# Side-chain edits in a minibinder against a DUF1823 protein

The target was a DUF1823 domain-containing protein from Cyanophyceae.

Target sequence: MAEITENSLPPLNKATLWGIIRQEISDEVVNALIAYYLGYRCNGDRQGWDLSSVEPSWAQEYPEPPNFIENRPPTVKLTRSIPAENKQLLKEQLGFTGYRIGEFTPRHTRRATAVNWLLSYMVIHGIPLT

Starting binder sequence: NEEEEEEELNVTIDLPPDYQPPDEAYEQIKKFVDYVKNLKGYSLKEKRRILKRLVKRELKKVKKELKKEAQ

Folding the sequences together gives this model.
């Protein structure tokens, strides 16, 4: 797992979000971004994860950050956590128009979900899309 | 070649980000692409229309199944 610190992660902006969609940013970095904003933190040099800022339902089910790109169950949990008013932000804010046939794969759909969740996080916390 | 033909079919799949298809849906769409590619007596335009219809039907099925899963 990539180190989950603010200094080791790309900023939440259009370039990063499109980099995720276009697969220019690795799965490891995408997973680290989501885990960071869910509240997962490294436990220094100790084993395990600092879950003190993670919502209890996430911490109980995933005591370690899951792989949101390779595994469907954590991605489904992620989509269910998006408020109804934020479920279309990918289209509304980035102009995402859908998948070409060759791009209809678990990797592409889960990266799109990850980006929509990050956009929802930004709206909820008042982070402007730059 | 097969990669160029898939690009020429150029069908866009409009699936909202809050729908995570089961693995079967991806495989079913690949089967529809293969089926349409092997059709005899159809122009590229006709093949695109057929594929769009098959994809739309599959996405409707996926959306219905996902609603049941959420209940």
């Amino acid at each position: 797992m990539a180190e989950i610190t603010e200094n080791s992660l790309p900023p939440l902006n259009k370039a990063t979000l499109w980099g995720i969609i276009r697969q220019e940013i690795s799965d490891e970095v995408v997973n680290a971004l989501i885990a960071y904003y869910l509240g997962y933190r490294c436990n220094g040099d100790r084993q395990g994860w600092d879950l003190s800022s993670v919502e209890p339902s996430w911490a109980q089910e995933y005591p370690e950050p899951p792989n949101f790109i390779e595994n469907r169950p954590p991605t489904v949990k992620l989509t269910r956590s998006i408020p109804a008013e934020n479920k279309q932000l990918l289209k509304e804010q980035l102009g995402f128009t859908g998948y070409r046939i060759g791009e209809f794969t678990p990797r592409h759909t889960r990266r799109a979900t990850a980006v929509n969740w990050l956009l929802s996080y930004m709206v909820i916390h008042g982070i402007p899309l730059t | 070649n097969e990669e160029e033909e898939e690009e020429e079919l150029n069908v866009t799949i409009d699936l909202p980000p809050d729908y995570q298809p089961p693995d079967e849906a991806y495989e079913q769409i690949k089967k529809f692409v293969d089926y349409v590619k092997n059709l005899k007596g159809y122009s590229l335009k006709e093949k695109r229309r057929i594929l769009k219809r098959l994809v739309k039907r599959e996405l409707k099925k996926v959306k219905k199944e996902l609603k049941k899963e959420a209940q």

All structures and outcomes described here were computed rather than measured, and real binding may differ.

## Contacts along the target's 98–104 loop and nearby helices

The first mutant, L51W, ranked lower than the starting design, which remained the reference. Leu51, in the binder's third helix, lay against the target's Ile101. Tryptophan kept this contact, but the binder's Ile13 lost its own with Ile101, suggesting that the bulky indole crowded a group of hydrophobic side chains that already fitted together.

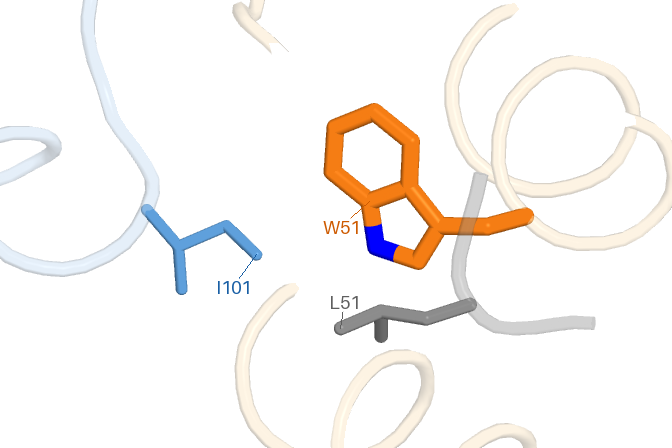
The L51W edit beside the target's Ile101, with the old side chain in gray, the new one in orange and target residues in blue. Each close-up shows one of several predicted models, with close polar atoms joined by dashes; the description keeps to bonds found in a majority of the models.

With T12L, in the binder's long loop, predicted binding was unchanged. Threonine had touched the target's Gly98, whereas leucine reached Arg100. One contact apparently substituted for the other, and the edit was not kept.

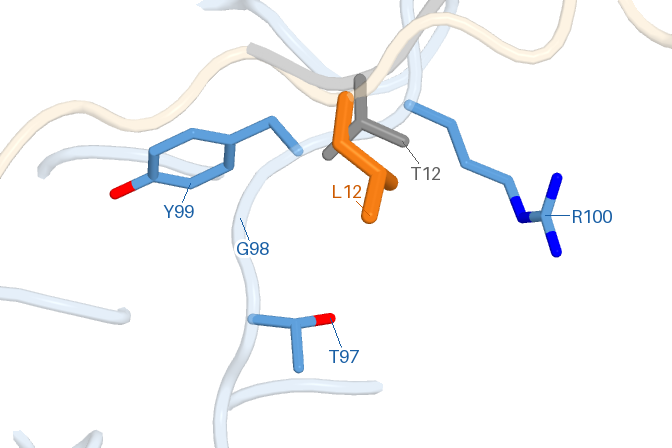
The T12L edit with target residues Thr97, Gly98, Tyr99 and Arg100.

Y26R was strongly disfavored by the calculation and was discarded. From the binder's second helix, Tyr26 had rested against the target's Phe104, Thr105, Pro106 and Thr109, and hydrogen-bonded to Thr109. With arginine, the binder could not be placed reliably. A flexible, charged chain was probably a poor substitute for a flat ring on this uncharged patch.

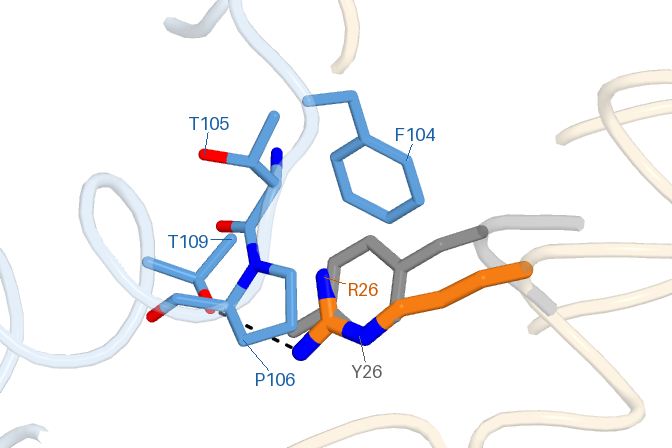
The Y26R edit with target residues Phe104, Thr105, Pro106 and Thr109.

The P21D mutant ranked far lower than the reference and was dropped. The binder's Pro21 had touched the target's Phe104 while its backbone hydrogen-bonded to Arg72, and without it no dependable arrangement of the complex emerged. Proline restricts the backbone and offers a nonpolar ring, so aspartate may have cost the loop both its shape and its fit against Phe104.

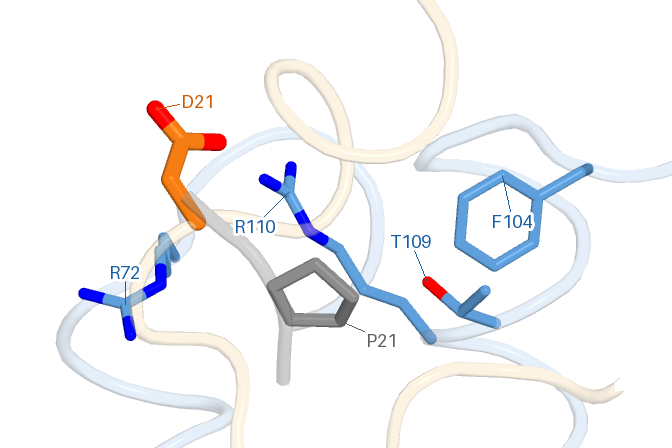
The P21D mutant laid onto the earlier design's pose, with target residues Arg72, Phe104, Thr109 and Arg110.

Q20F was predicted to weaken binding and was not retained. The binder's Gln20 had contacted the target's Thr75, Thr109 and Arg110, with hydrogen bonds to Thr109 and Thr113. Phenylalanine preserved the backbone bond to Arg72 but lay against Val76 and Thr79. Meanwhile the binder's Pro17 lost the target's Leu90, Thr113 and Asn116 and met Lys87 instead, which suggests that the large ring pushed the loop out of position.

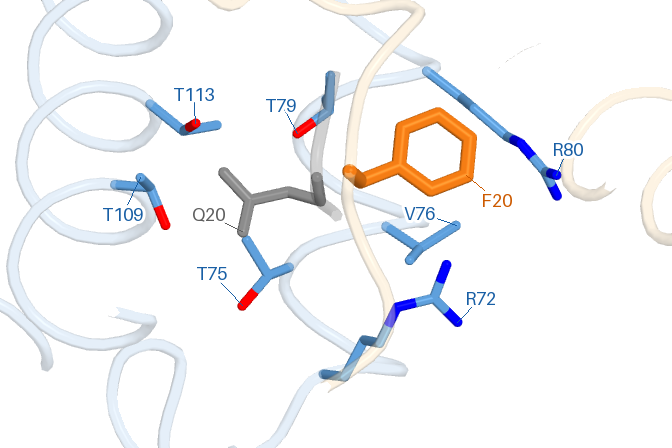
The Q20F edit with target residues Arg72, Thr75, Val76, Thr79, Arg80, Thr109 and Thr113.

## Outlying helix positions and the binder's long loop

Predicted binding was improved by K52E, and this mutant became the reference. Neither lysine nor glutamate at this third-helix position held a lasting contact with the target. Elsewhere, the binder's Glu7 gained a salt bridge to the target's Arg100, and Asn10 met the same arginine through packing and a backbone hydrogen bond, although Asp14 lost its salt bridge to the target's Lys91. The effect seemed indirect, perhaps because a more negative binder suited a surface rich in basic residues.

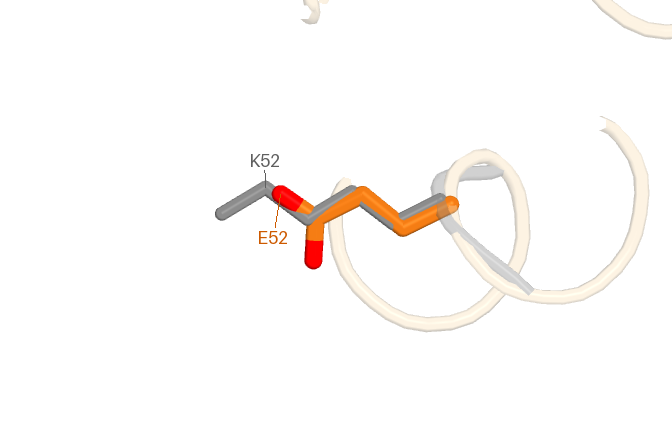
The K52E edit, with no target residue close enough to be drawn.

The loop edit L15A reduced predicted binding and was set aside. In the reference, Leu15 touched the target's Tyr99 and Phe104, whereas alanine touched Phe96 and Tyr99. The binder's Leu59 gained a contact with Phe104, but its Pro21 lost one, Ile13 left Tyr99, and Asn10 lost its backbone bond to Arg100. A methyl group was probably too small to support the loop against these aromatic rings.

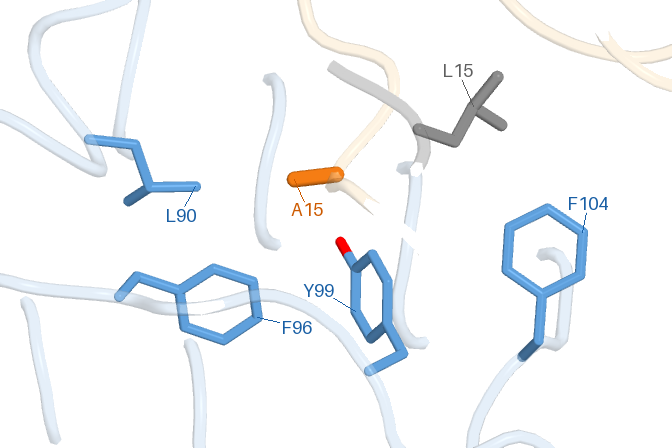
The L15A edit with target residues Leu90, Phe96, Tyr99 and Phe104.

L15I also ranked lower, so leucine stayed. Isoleucine held the target's Tyr99 but missed Phe104, and the binder again lost its Asn10 backbone bond to Arg100, along with contacts to Ala112 and Ile101. New polar links to the target's Lys91 and Thr79 did not make up for this. Since isoleucine matches leucine in size but branches nearer the backbone, shape and reach toward Phe104 appeared to matter.

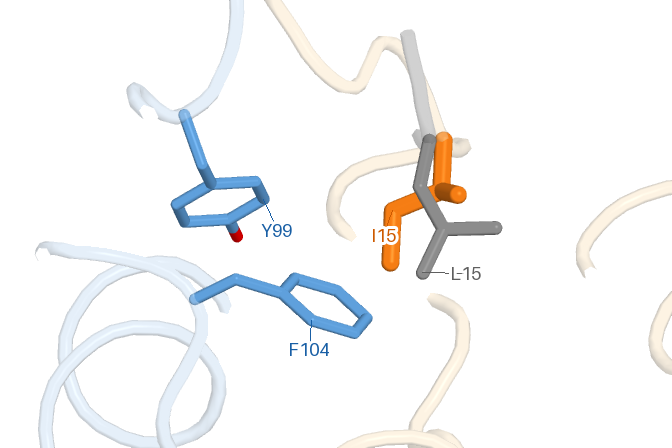
The L15I edit with target residues Tyr99 and Phe104.

The calculation disfavored E8G, in the binder's first helix, and it was not carried forward. Position 8 had no persistent target contact before or after the edit. However, the adjacent Glu7 lost its salt bridge to the target's Arg100, and the binder's Asn10 lost hydrogen bonds to Arg100 and Ile101. Glycine tends to destabilize helices and may have loosened the segment presenting both residues.

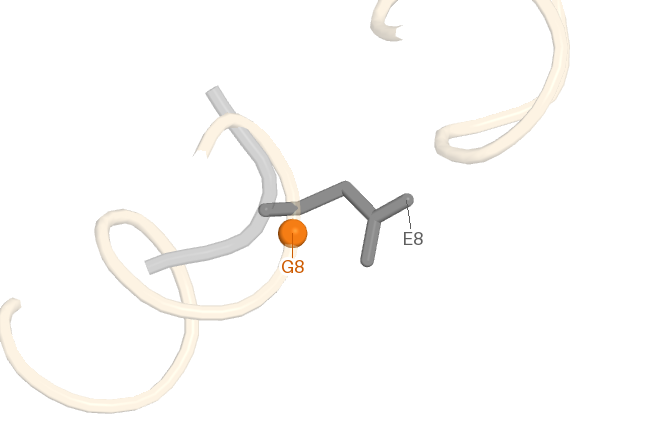
The E8G edit, with no target residue close enough to be drawn.

D18Y was predicted to strengthen binding and was adopted into the reference. Like aspartate, tyrosine at this loop position lay against the target's Lys87, but it added a backbone hydrogen bond to Thr79. The binder's Gln20 also gained a hydrogen bond to the target's Arg110, and Pro21 a contact with Thr109. A broad ring along the hydrocarbon part of the lysine may have seated the loop better than a short acid did.

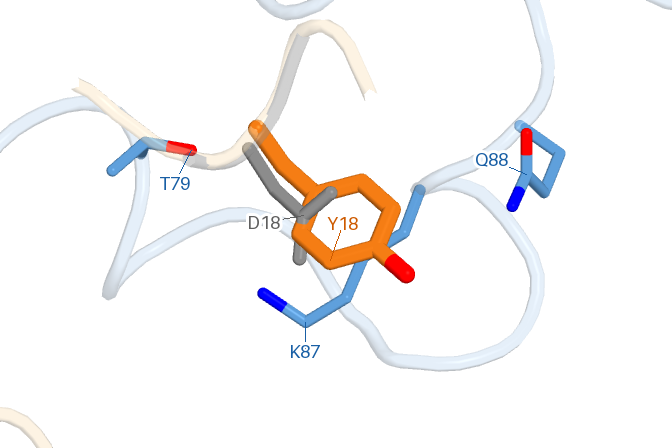
The D18Y edit with target residues Thr79, Lys87 and Gln88.

Shortening a loop side chain with I13V left predicted binding unchanged, and isoleucine was retained. Valine kept the backbone-to-backbone hydrogen bond with the target's Tyr99 and the contacts with Ile101 and Phe104, losing only the packing against Tyr99. The binder's Val11 gained a contact with Ile101 and Tyr18 a hydrogen bond to the target's Gln88, which may have offset that loss.

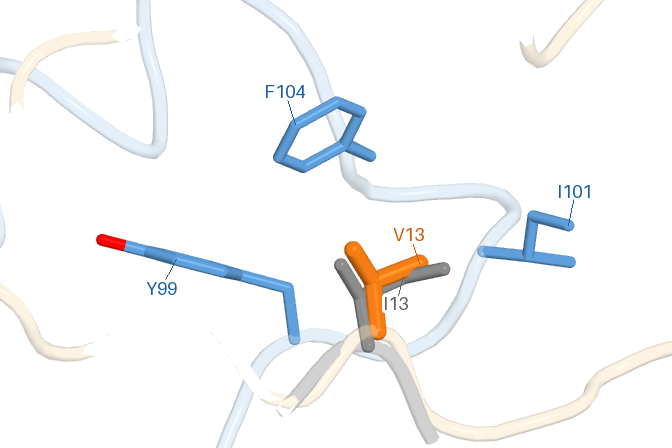
The I13V edit with target residues Tyr99, Ile101 and Phe104.

The Q20V mutant ranked higher and replaced the reference. Valine gave up glutamine's hydrogen bonds to the target's Thr109, Arg110 and Thr113, kept the backbone bond to Arg72, and nestled among Arg72, Thr75, Val76 and Thr79. The binder's Tyr18, Glu69 and Ala70 gained contacts with the target's Gln88, Val76 and Lys87, respectively. Glutamine's polar network was therefore dispensable. Unlike phenylalanine, valine seemed compact enough to fit against this target helix without dislodging the binder's Pro17.

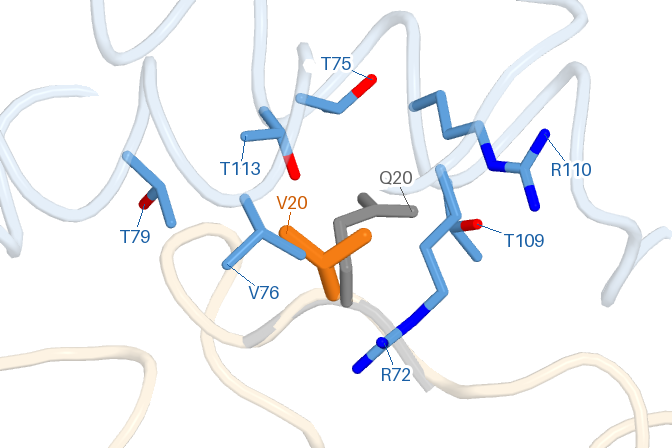
The Q20V edit with target residues Arg72, Thr75, Val76, Thr79, Thr109, Arg110 and Thr113.

T12I ranked level with the reference and was not kept. Isoleucine preserved threonine's contact with the target's Gly98 and added Arg100, but the binder's Glu7 lost its salt bridge to that arginine. As with leucine, extra hydrophobic surface here brought no net predicted benefit.

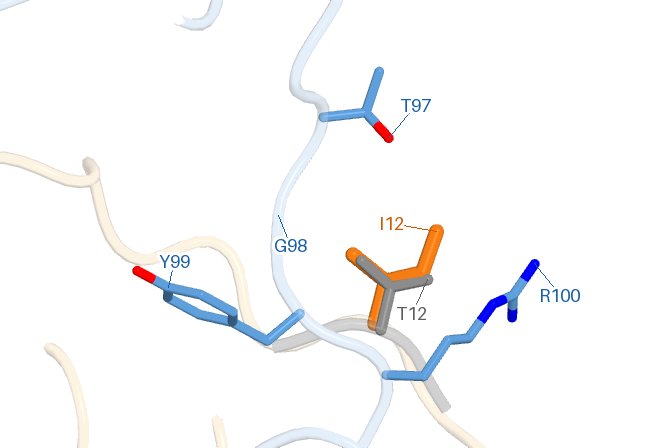
The T12I edit with target residues Thr97, Gly98, Tyr99 and Arg100.

The calculation was indifferent to L15F, so Leu15 remained. Phenylalanine lost the target's Tyr99 but held Phe104, which the binder's Leu59 now also touched, while contacts from other binder residues to Gly102, Phe96 and Gln88 disappeared. Of the three replacements at position 15, only this one reached Phe104 and only this one held its rank, supporting the inference that this contact mattered more than the one with Tyr99.

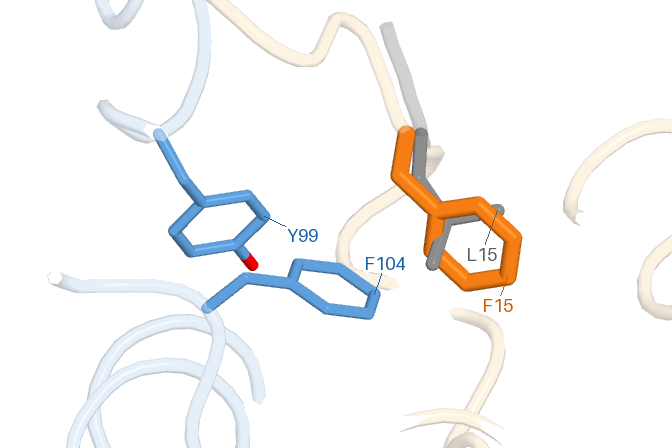
The L15F edit with target residues Tyr99 and Phe104.

## The binder's C-terminal end and the adjoining loop

E69F, near the end of the binder's third helix, was favored by the calculation and became the reference. Glutamate had formed a salt bridge with the target's Arg72 and touched Val76. Phenylalanine gave up the bridge, covered Val76 and Thr79, and made a backbone hydrogen bond to Lys87, as the binder's Ala70 lost its own. The binder's Ile13 also lost its packing against Tyr99. Burying more of the patch already touched by the binder's Val20 was plausibly worth more than a surface ion pair.

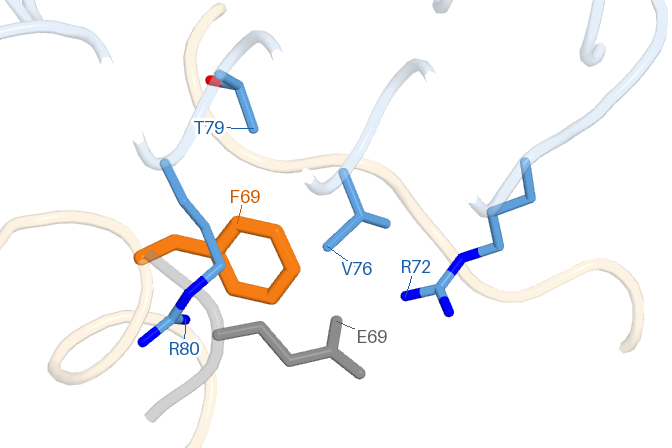
The E69F edit, with the old binder laid onto the new pose, and target residues Arg72, Val76, Thr79 and Arg80.

Predicted binding was sharply reduced by P21N, which was rejected. Proline had still been touching the target's Phe104 and bonding to Arg72 through its backbone, but the asparagine mutant yielded no trustworthy complex. Because asparagine is neutral, charge alone was unlikely to explain the earlier result with aspartate. Both edits removed proline's rigid, nonpolar ring.

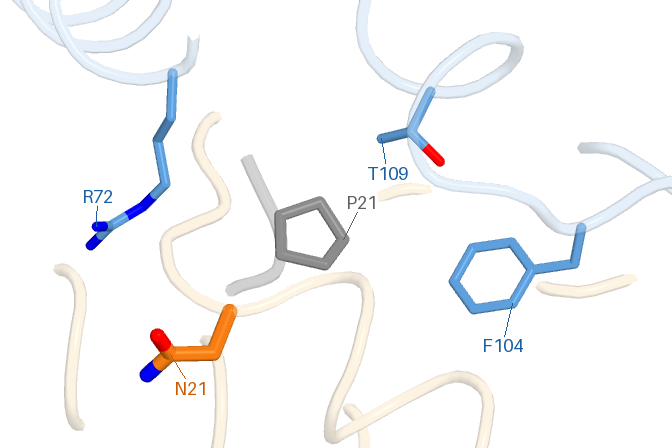
The P21N edit with target residues Arg72, Phe104 and Thr109.

Q71S made no appreciable difference to predicted binding and was left out. Whether glutamine or serine, the binder's terminal residue only grazed the target's Ala84 and Lys87, so there was probably little to gain or lose.

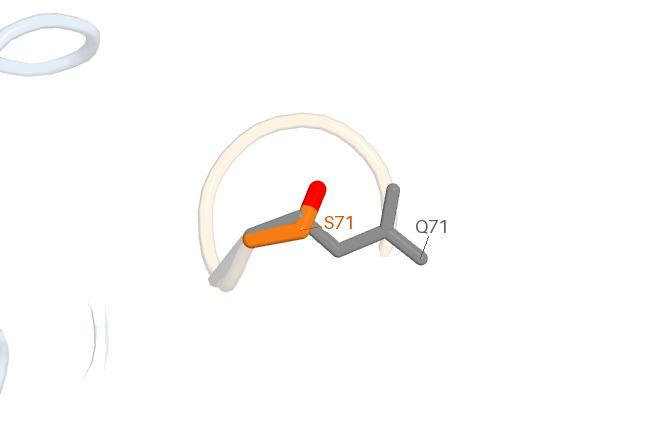
The Q71S edit, with no target residue close enough to be drawn.

The charge reversal K68E ranked alongside the reference, which was retained. Lys68, in the binder's third helix, had only brushed the target's Arg80, and glutamate formed no lasting contact. Added negative charge was thus not always favored, even near a target arginine.

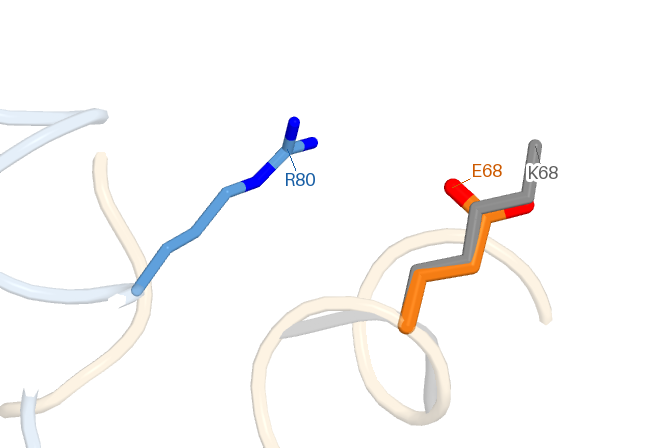
The K68E edit with the target's Arg80.

With Y18F, predicted binding was unchanged and tyrosine stayed. Phenylalanine reproduced the backbone hydrogen bond to the target's Thr79 and the contacts with Lys87 and Gln88. This suggested that the ring, rather than the hydroxyl, accounted for tyrosine's advantage over aspartate.

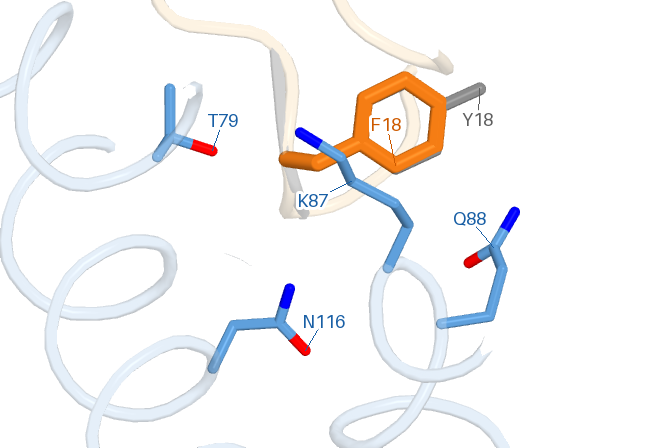
The Y18F edit with target residues Thr79, Lys87, Gln88 and Asn116.

## The interface as a whole

The best design carried K52E, D18Y, Q20V and E69F. It ranked far higher than the starting design, and its interface was predicted with confidence.

Final binder sequence: NEEEEEEELNVTIDLPPYYVPPDEAYEQIKKFVDYVKNLKGYSLKEKRRILERLVKRELKKVKKELKKFAQ

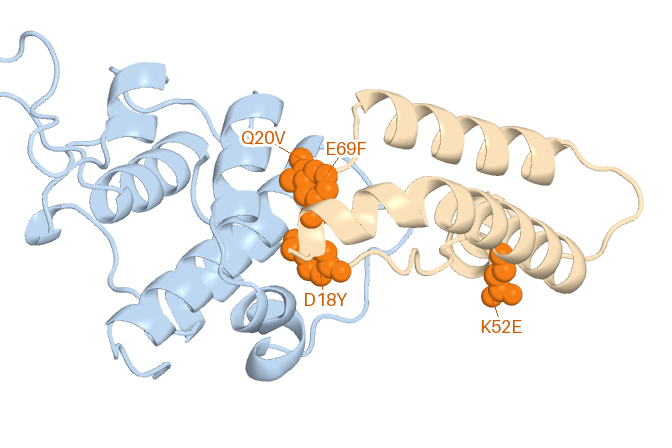
The whole final complex, with the target in pale blue, the binder in pale orange and side chains that differ from the start as orange spheres.

The predictions favored a binder that enclosed the target's Ile101 and Phe104 in well-fitted hydrophobic side chains. Pro21 and Tyr26 were the most sensitive binder positions tested, apparently calling for a rigid proline and an aromatic ring. Leucine or phenylalanine suited position 15, isoleucine or valine position 13, and leucine position 51. The binder's Val11, Ile29 and Val33 completed this cluster, while Pro17 and the salt bridge from Asp23 to the target's Arg110 held neighboring ground, though none of these was edited.

Along the target's Val76, Thr79 and Lys87, the calculation preferred nonpolar packing to polar side chains, with a compact valine at binder position 20 and aromatic rings at 18 and 69. Glutamate at 8 and 52 was favored too, possibly by helping the binder's Glu7 and Asn10 engage the target's Arg100. Binder positions 12, 68 and 71 were insensitive to the edits tried. The predictions argued against small polar residues at 21, arginine at 26, bulky rings at 20 or 51, side chains at 15 that fell short of the target's Phe104, and glycine at 8 in the first helix.